# Tuning a minibinder against a BPSL0067 family protein

The starting design was a helical minibinder of 94 residues, set against the strands and loops of a BPSL0067 family protein from Methylocystaceae. All structures and changes in binding described here were computed; none was measured.

Target sequence: MATDYSQYNGQSVGSGQCVALAQATSDVGLTSTWVPGERVEGASDIATGTVIATFGDDGTYTNTPGQSHTAIYLGQNDQGIQVMDQWLNQPAHYRTIYWTGNNQYEAGDKFYVVSH

Starting binder: QFQPSEEELRKSREGYVKHLIPLFEKMSREELIELNITQSGIFTRASAERLLDLVEKYGIREGIEAYAEAKQEYEQNGGRTSEELIARVEALLN

The two are predicted to dock like this:
């Protein structure tokens, strides 16, 4: 569960990779311990501040830009997932990860709650 | 239903501008093209080149400020192509 994430808005946290924001704001630990939990799309019980991520087919998180992504869940609507996230050369910001098929990194239908 | 305030959105844009200006001042054109292709996920080489042409024409600060505004609108409103994004950057600069 991420806390005080809003203080980082506009700032690049740690290494600047997406995972660094989650690790600075929550107790999710090393990505080697992450497994997919609840699917985000359609869930009604995910708390604001929950760390969410995409996972490989083998259920592992891959720390390779463009293959996996991590974000802080703020809510969802019919367009997609409202998050705070960052990536290399994109400081922490608010955006919507849309459910399907745009070229904005990851499609929202591929996100799961991070369990560890 | 989460909706960031206008103040939160402004802080996001200002942080992005502050981050990008030194990169555009110091990196070569080819490095910036590759940065935009690999880091944003939506750029083609042609669109990255077009952005750099606009930055050269209007200046680094003004070009990057327009880019940050257009990109935020794009990310908030479900834009689909980098061509749409660059067209918005150009409109803001005109």
């Amino acid at each position: 569960m991420a806390t005080d994430y809003s203080q980082y808005n506009g700032q690049s946290v740690g290494s600047g990779q997406c995972v660094a924001l989650a690790q600075a704001t929550s107790d999710v630990g090393l990505t080697s311990t992450w497994v997919p939990g609840e699917r985000v799309e359609g869930a009604s019980d995910i708390a604001t501040g929950t760390v969410i991520a995409t996972f490989g087919d083998d259920g592992t998180y891959t720390n390779t830009p463009g293959q996996s992504h991590t974000a802080i869940y703020l809510g969802q609507n019919d367009q997609g997932i409202q998050v705070m996230d960052q990536w290399l050369n994109q400081p922490a910001h608010y955006r919507t990860i849309y459910w399907t098929g745009n070229n904005q990194y990851e499609a929202g239908d591929k996100f799961y709650v991070v369990s560890h | 239903q989460f909706q960031p305030s206008e103040e939160e959105l402004r802080k996001s844009r200002e942080g992005y501008v502050k981050h990008l200006i030194p990169l555009f001042e110091k990196m070569s054109r080819e490095e910036l093209i590759e940065l935009n292709i690999t880091q944003s996920g939506i750029f083609t080489r042609a669109s990255a080149e077009r952005l750099l042409d606009l930055v050269e024409k209007y200046g680094i600060r003004e070009g990057i400020e327009a880019y940050a505004e257009a990109k935020q609108e794009y990310e908030q409103n479900g834009g689909r192509t980098s061509e749409e994004l660059i067209a918005r950057v150009e409109a803001l600069l005109n």

The binder's F2, P4 and E8 gathered around target Y94. Along helix 1, its S12 hydrogen-bonded to target N9, and its H19 to target N89. Helix 2 brought Q39 to target W87, while helix 4 ran past target Q90, H93, R95 and Y98.

Each round altered the parent sequence, meaning the best design so far. Replacements always refer to the binder.

## The loop after helix 4, and helices 1 and 2

Round 1 tried G79K in the loop after helix 4, where the glycine had no lasting contact with the target. Predicted affinity rose, and this became the parent sequence. The lysine lay against target Y98 and hydrogen-bonded to the backbone of target T100. It probably suited the spot because its long hydrocarbon stem could cover a ring while its amine reached a carbonyl.

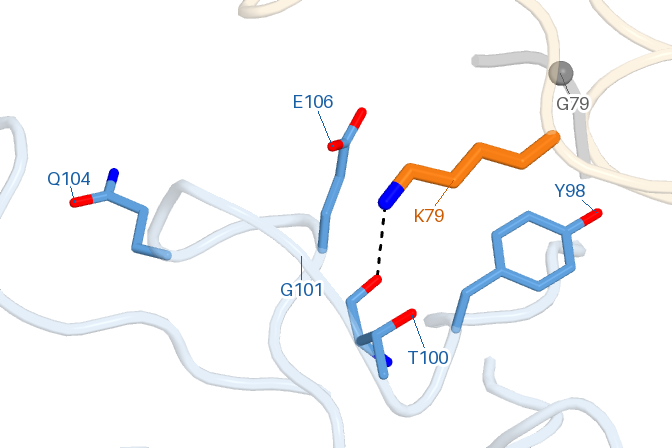
G79K near target Y98 and T100, with the old residue gray, the new one orange and the target's residues blue. Each close-up shows one of several predicted models, with close polar atoms joined by dashes; the discussion ignores those that don't recur across predictions.

Round 2 combined T38S+K79G, changing a helix 2 threonine that made no regular contact and the lysine on target Y98 and T100. The result was a poorer predicted binder. Neither new residue engaged the target, and binder Q39 lost its backbone bond to target W87. Removing the lysine likely mattered, though T38S was never tested alone.

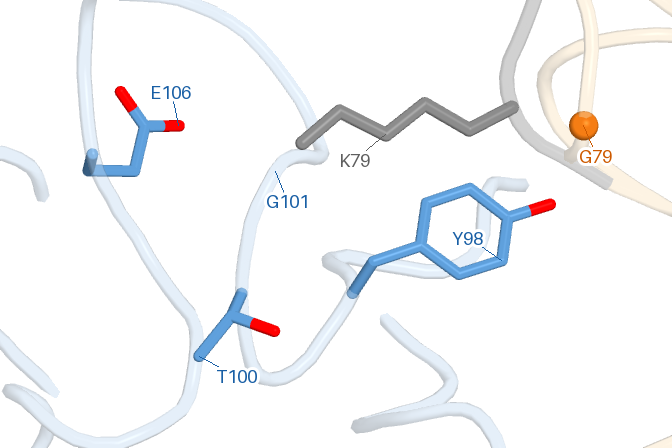
K79G beside target Y98 and T100.

In round 3, S12Q+K79G paired the same reversion with a change to the helix 1 serine that touched target N9 and H93. Predicted affinity fell. The glutamine rested on target H93 and Y94 and bonded to the latter's backbone, while binder E8 lost its hydrogen bond to that tyrosine. With G79 only grazing target Y98, the glutamine's own effect remained unclear.

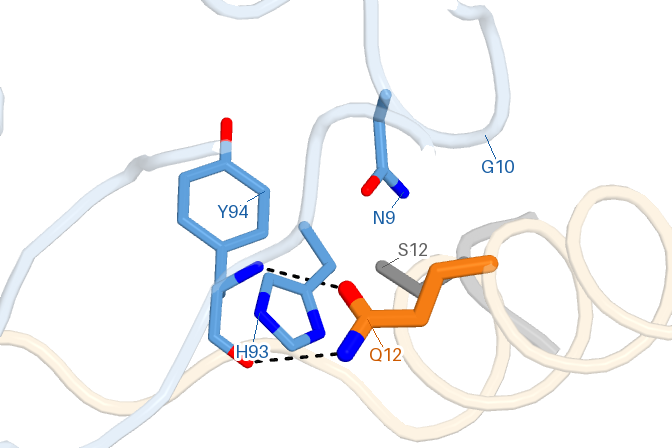
S12Q among target N9, H93 and Y94.

Round 4 made N36F in helix 2, where the asparagine had no steady partner on the target. The prediction hardly moved, and the parent sequence stayed. The phenylalanine found no partner either, presumably being too far away.

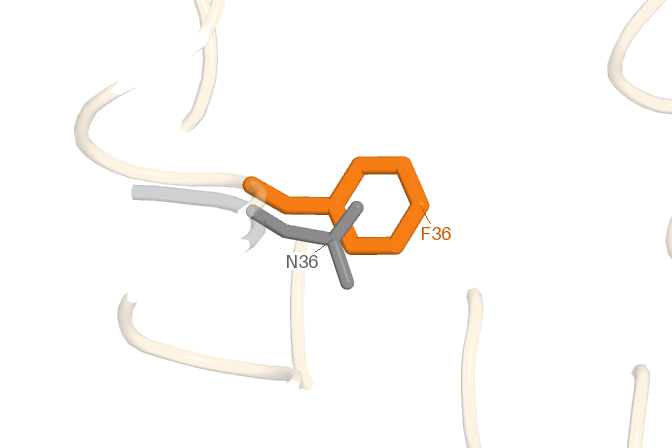
N36F, with no target residue near enough to be drawn.

## Around the target's N89 loop

Round 5 brought Y16L+I42Y. The helix 1 tyrosine had leaned on target Q90, and the loop isoleucine had brushed target E106. This pair came out ahead in the prediction and was carried forward. L16 only skimmed target N89, Q90 and P91, and Y42 made no stable contact. Binder Q39, however, left target L88, settled against N89 and hydrogen-bonded to Q90. A smaller residue at 16 may have made room for it, but neither replacement was isolated.

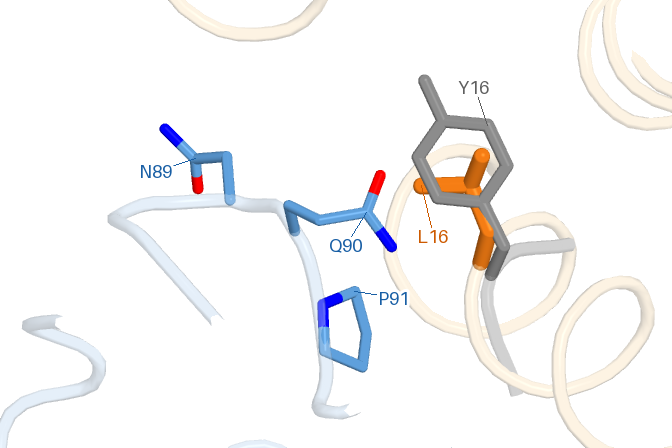
Y16L facing target N89, Q90 and P91.

Round 6 tested H19F, at a histidine that hydrogen-bonded to target N89 and sat against N89 and P91. Predicted affinity decreased. The phenylalanine touched target S12, N89 and P91 but could form no hydrogen bond, and binder Q39 lost its bond to target Q90. The larger ring may have disturbed the fit around this loop.

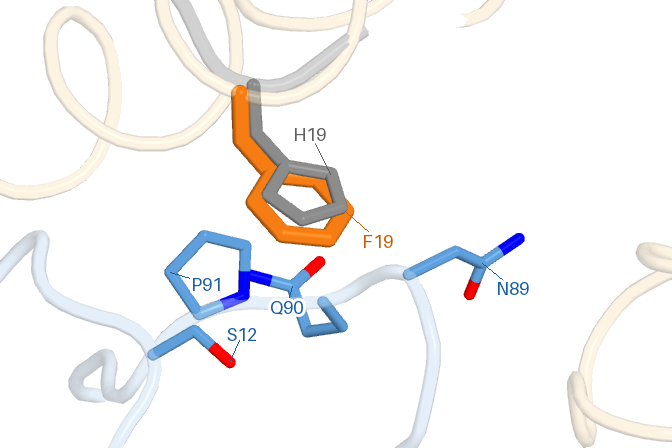
H19F beside target S12, N89 and P91.

Round 7 replaced the same histidine through H19L. Predicted affinity held about level, and the histidine was retained. Leucine kept the packing against target N89 and P91, while binder L16 gained contact with target P91 and binder Y42 with target E106. The histidine's hydrogen bond thus seemed dispensable, pointing to size or shape as phenylalanine's problem.

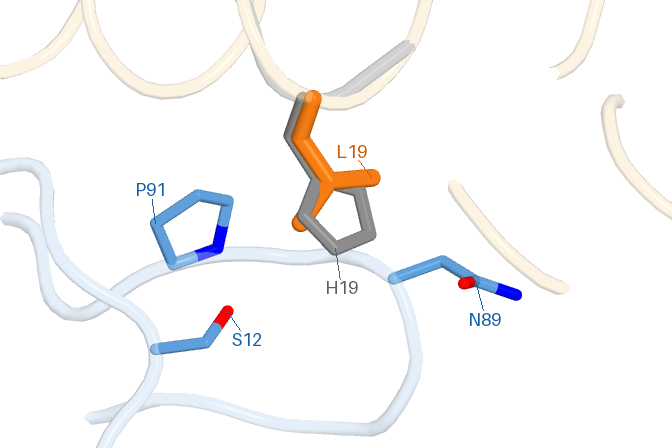
H19L with target S12, N89 and P91.

Round 8 introduced L20Y+Q76Y. The helix 1 leucine had scarcely reached target N89, and the helix 4 glutamine had bonded to the backbone of target Y94. The variant was expected to be a weaker binder. Y20 met target N89 and Y76 covered target Y94 and R95, but the backbone bond vanished, as did that between binder Q39 and target Q90. Added packing apparently did not repay the lost polar contacts, although the blame could not be divided.

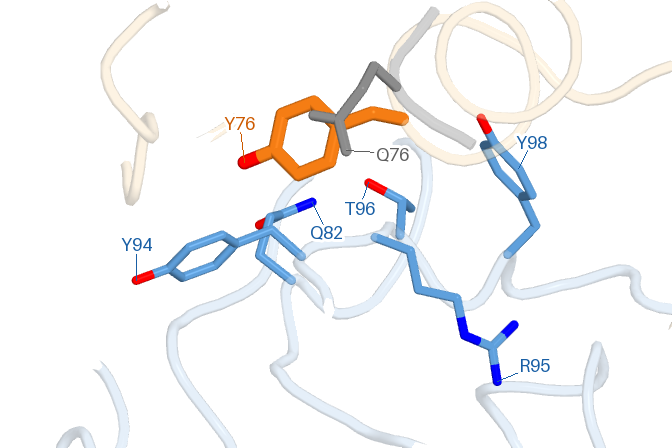
Q76Y near target Y94, R95 and Y98.

In round 9, L16I+Q39R changed the leucine at the edge of the target loop and the glutamine bonded to target W87, N89 and Q90. It came out behind in the prediction. I16 nestled against target Q90 and P91, while R39 made only glancing contact with target P65, Y105 and E106. Losing the glutamine's network was the likelier cause, though the isoleucine may have contributed.

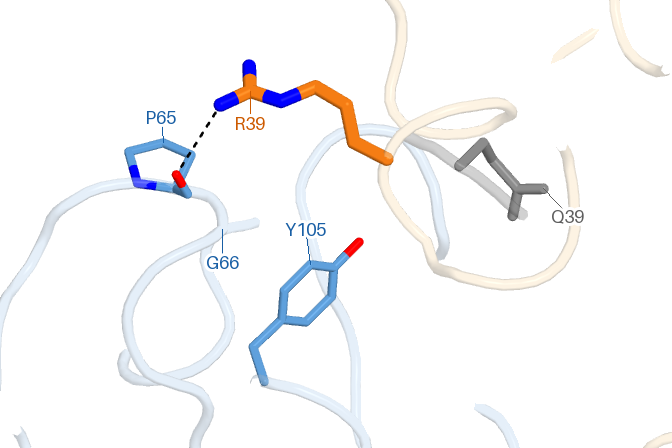
Q39R near target P65, G66 and Y105, with the old binder laid onto the new pose.

## Along the target's strands

Round 10 made F2L near the binder's N-terminus, where the ring lay against target L74, Q82 and Y94. Predicted affinity fell. Leucine kept target Q82 but traded the others for target G75 and Q76, and binder Q39's bond to target Q90 also went. A broad aromatic face probably spanned this patch better.

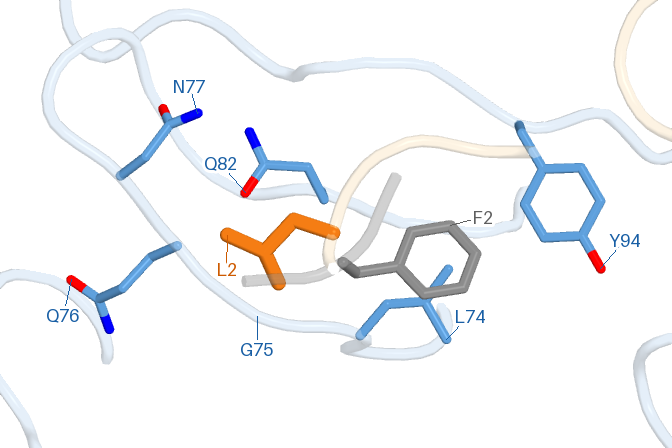
F2L among target L74, Q82 and Y94.

Round 11 combined Y42F+K79L, at a loop tyrosine without steady contacts and the lysine holding target Y98 and T100. This was a poorer predicted binder. Neither new side chain settled on the target, and binder Q39 lost contacts with target W87, N89 and Q90. Hydrophobicity alone seemed insufficient at 79, though Y42F could not be cleared.

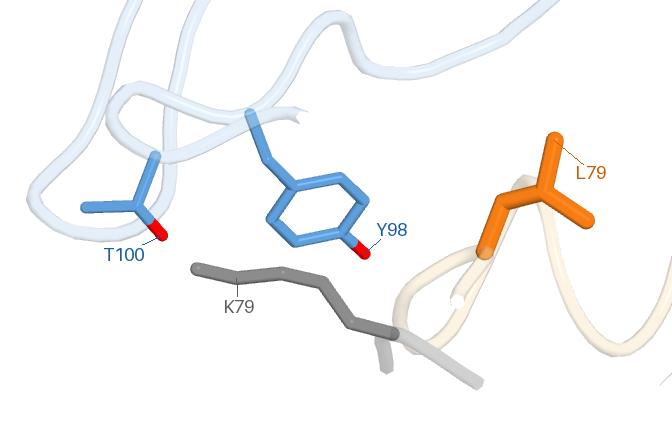
K79L beside target Y98 and T100.

Round 12 tried S12L, at the binder serine that hydrogen-bonded to target N9 and touched target H93. Predicted affinity decreased sharply. Leucine contacted both without the hydrogen bond, and binder E8 lost its hold on target N9 and Y94. Despite new contacts at target L88 and N89, the extra bulk probably pried the start of helix 1 away.

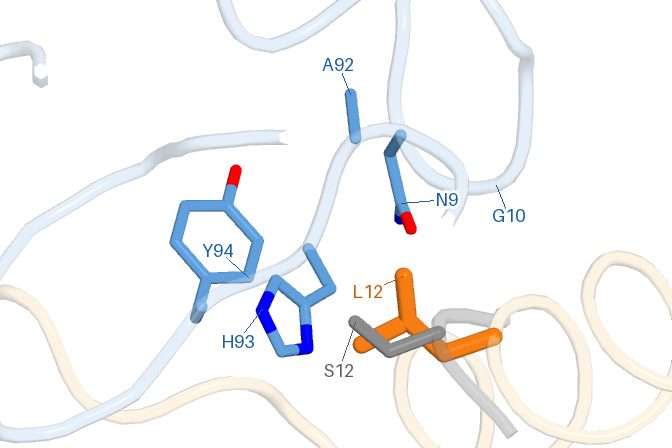
S12L among target N9, H93 and Y94.

## Helices 1 and 4 at the interface

Round 13 made L20K, where the leucine lightly touched target N89. The design came out behind in the prediction. Lysine touched that residue just as lightly, and binder Q39 lost its bond to target Q90. The contacts at position 20 itself did not explain the result.

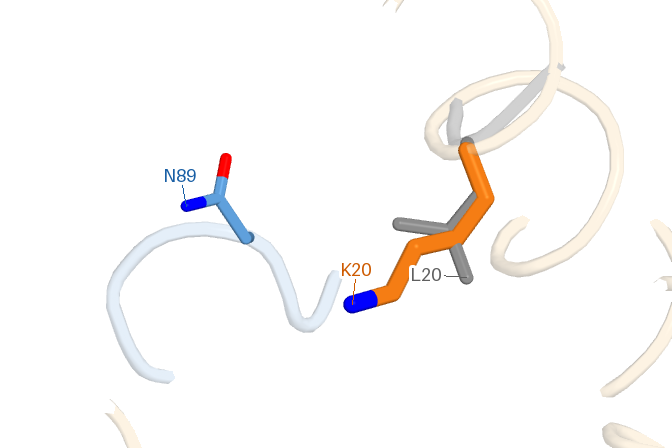
L20K near target N89.

Round 14 tested L16S, at the leucine skimming target N89, Q90 and P91. The variant was expected to bind more weakly. Serine hydrogen-bonded to target Q90, but binder Q39 lost its own bond there and its packing against target N89. The new bond may simply have displaced a more useful arrangement.

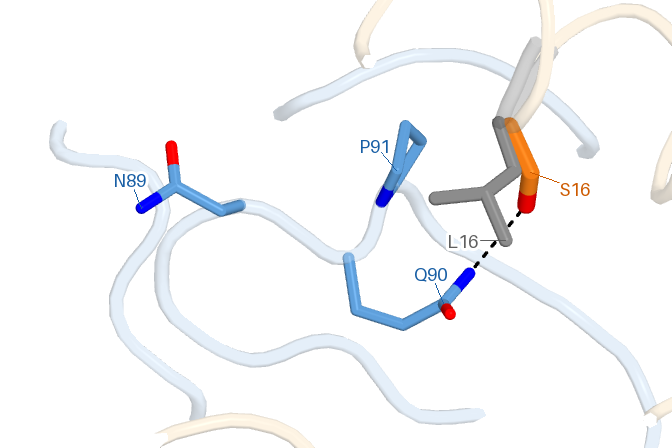
L16S facing target N89, Q90 and P91.

Round 15 joined H19F+K79P, altering the histidine on target N89 and P91 and the lysine on target Y98 and T100. Predicted affinity fell. F19 again touched target S12, N89 and P91, proline found no lasting partner, and binder Q39 loosened its grip. Given the earlier rounds, both replacements plausibly contributed.

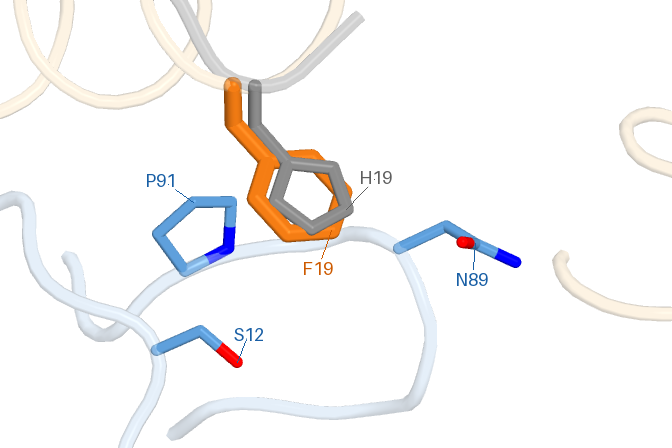
H19F alongside target S12, N89 and P91.

Round 16 made Q76N, shortening the side chain bonded to the backbone of target Y94. Predicted affinity was essentially unchanged, and the parent sequence stood. Asparagine made the same bond, suggesting that the amide mattered more than its reach.

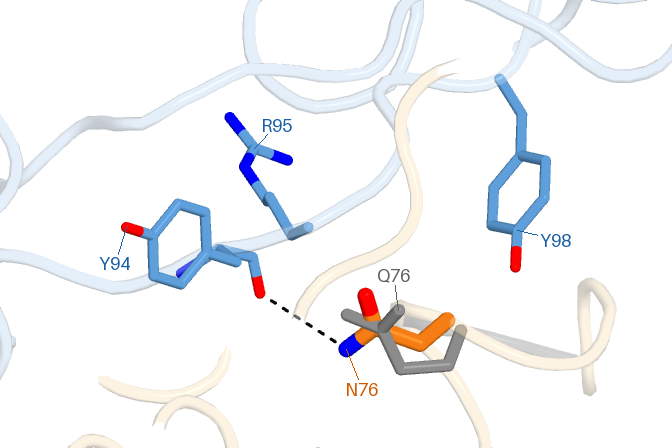
Q76N near target Y94, R95 and Y98.

## The whole interface

The best design carried Y16L+I42Y+G79K and was a far better predicted binder than the start, with a confidently modelled interface.

Final binder: QFQPSEEELRKSREGLVKHLIPLFEKMSREELIELNITQSGYFTRASAERLLDLVEKYGIREGIEAYAEAKQEYEQNGKRTSEELIARVEALLN

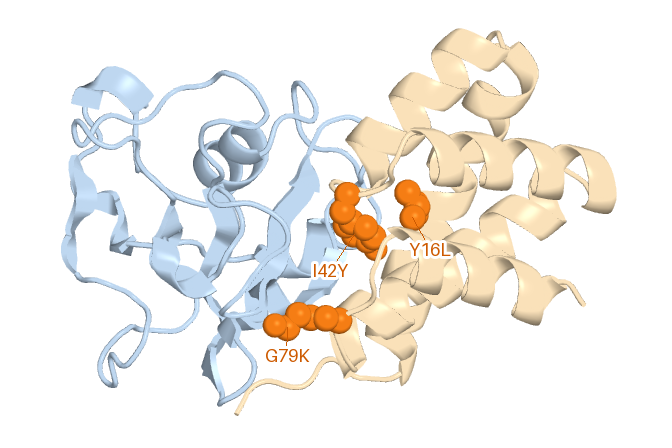
The final complex, with the target pale blue, the binder pale orange and the side chains that differ from the start as orange spheres.

On the binder, the predictions favored an aromatic ring at 2 against target L74 and Y94, a small polar residue at 12 beside target N9, and lysine at 79 across target Y98 and T100. Around target N89 to P91, they favored glutamine at 39, leucine at 16 and 20, and histidine or leucine at 19. Either amide served at 76. Binder E8, K71 and E75 supplied further hydrogen bonds but were never varied.

The predictions went against bulk at 12, phenylalanine at 19 and every design that gave up K79. Above all, they favored preserving the existing polar network: variants that pulled binder E8 from target Y94, or binder Q39 from target Q90, came out behind even when they gained contacts elsewhere.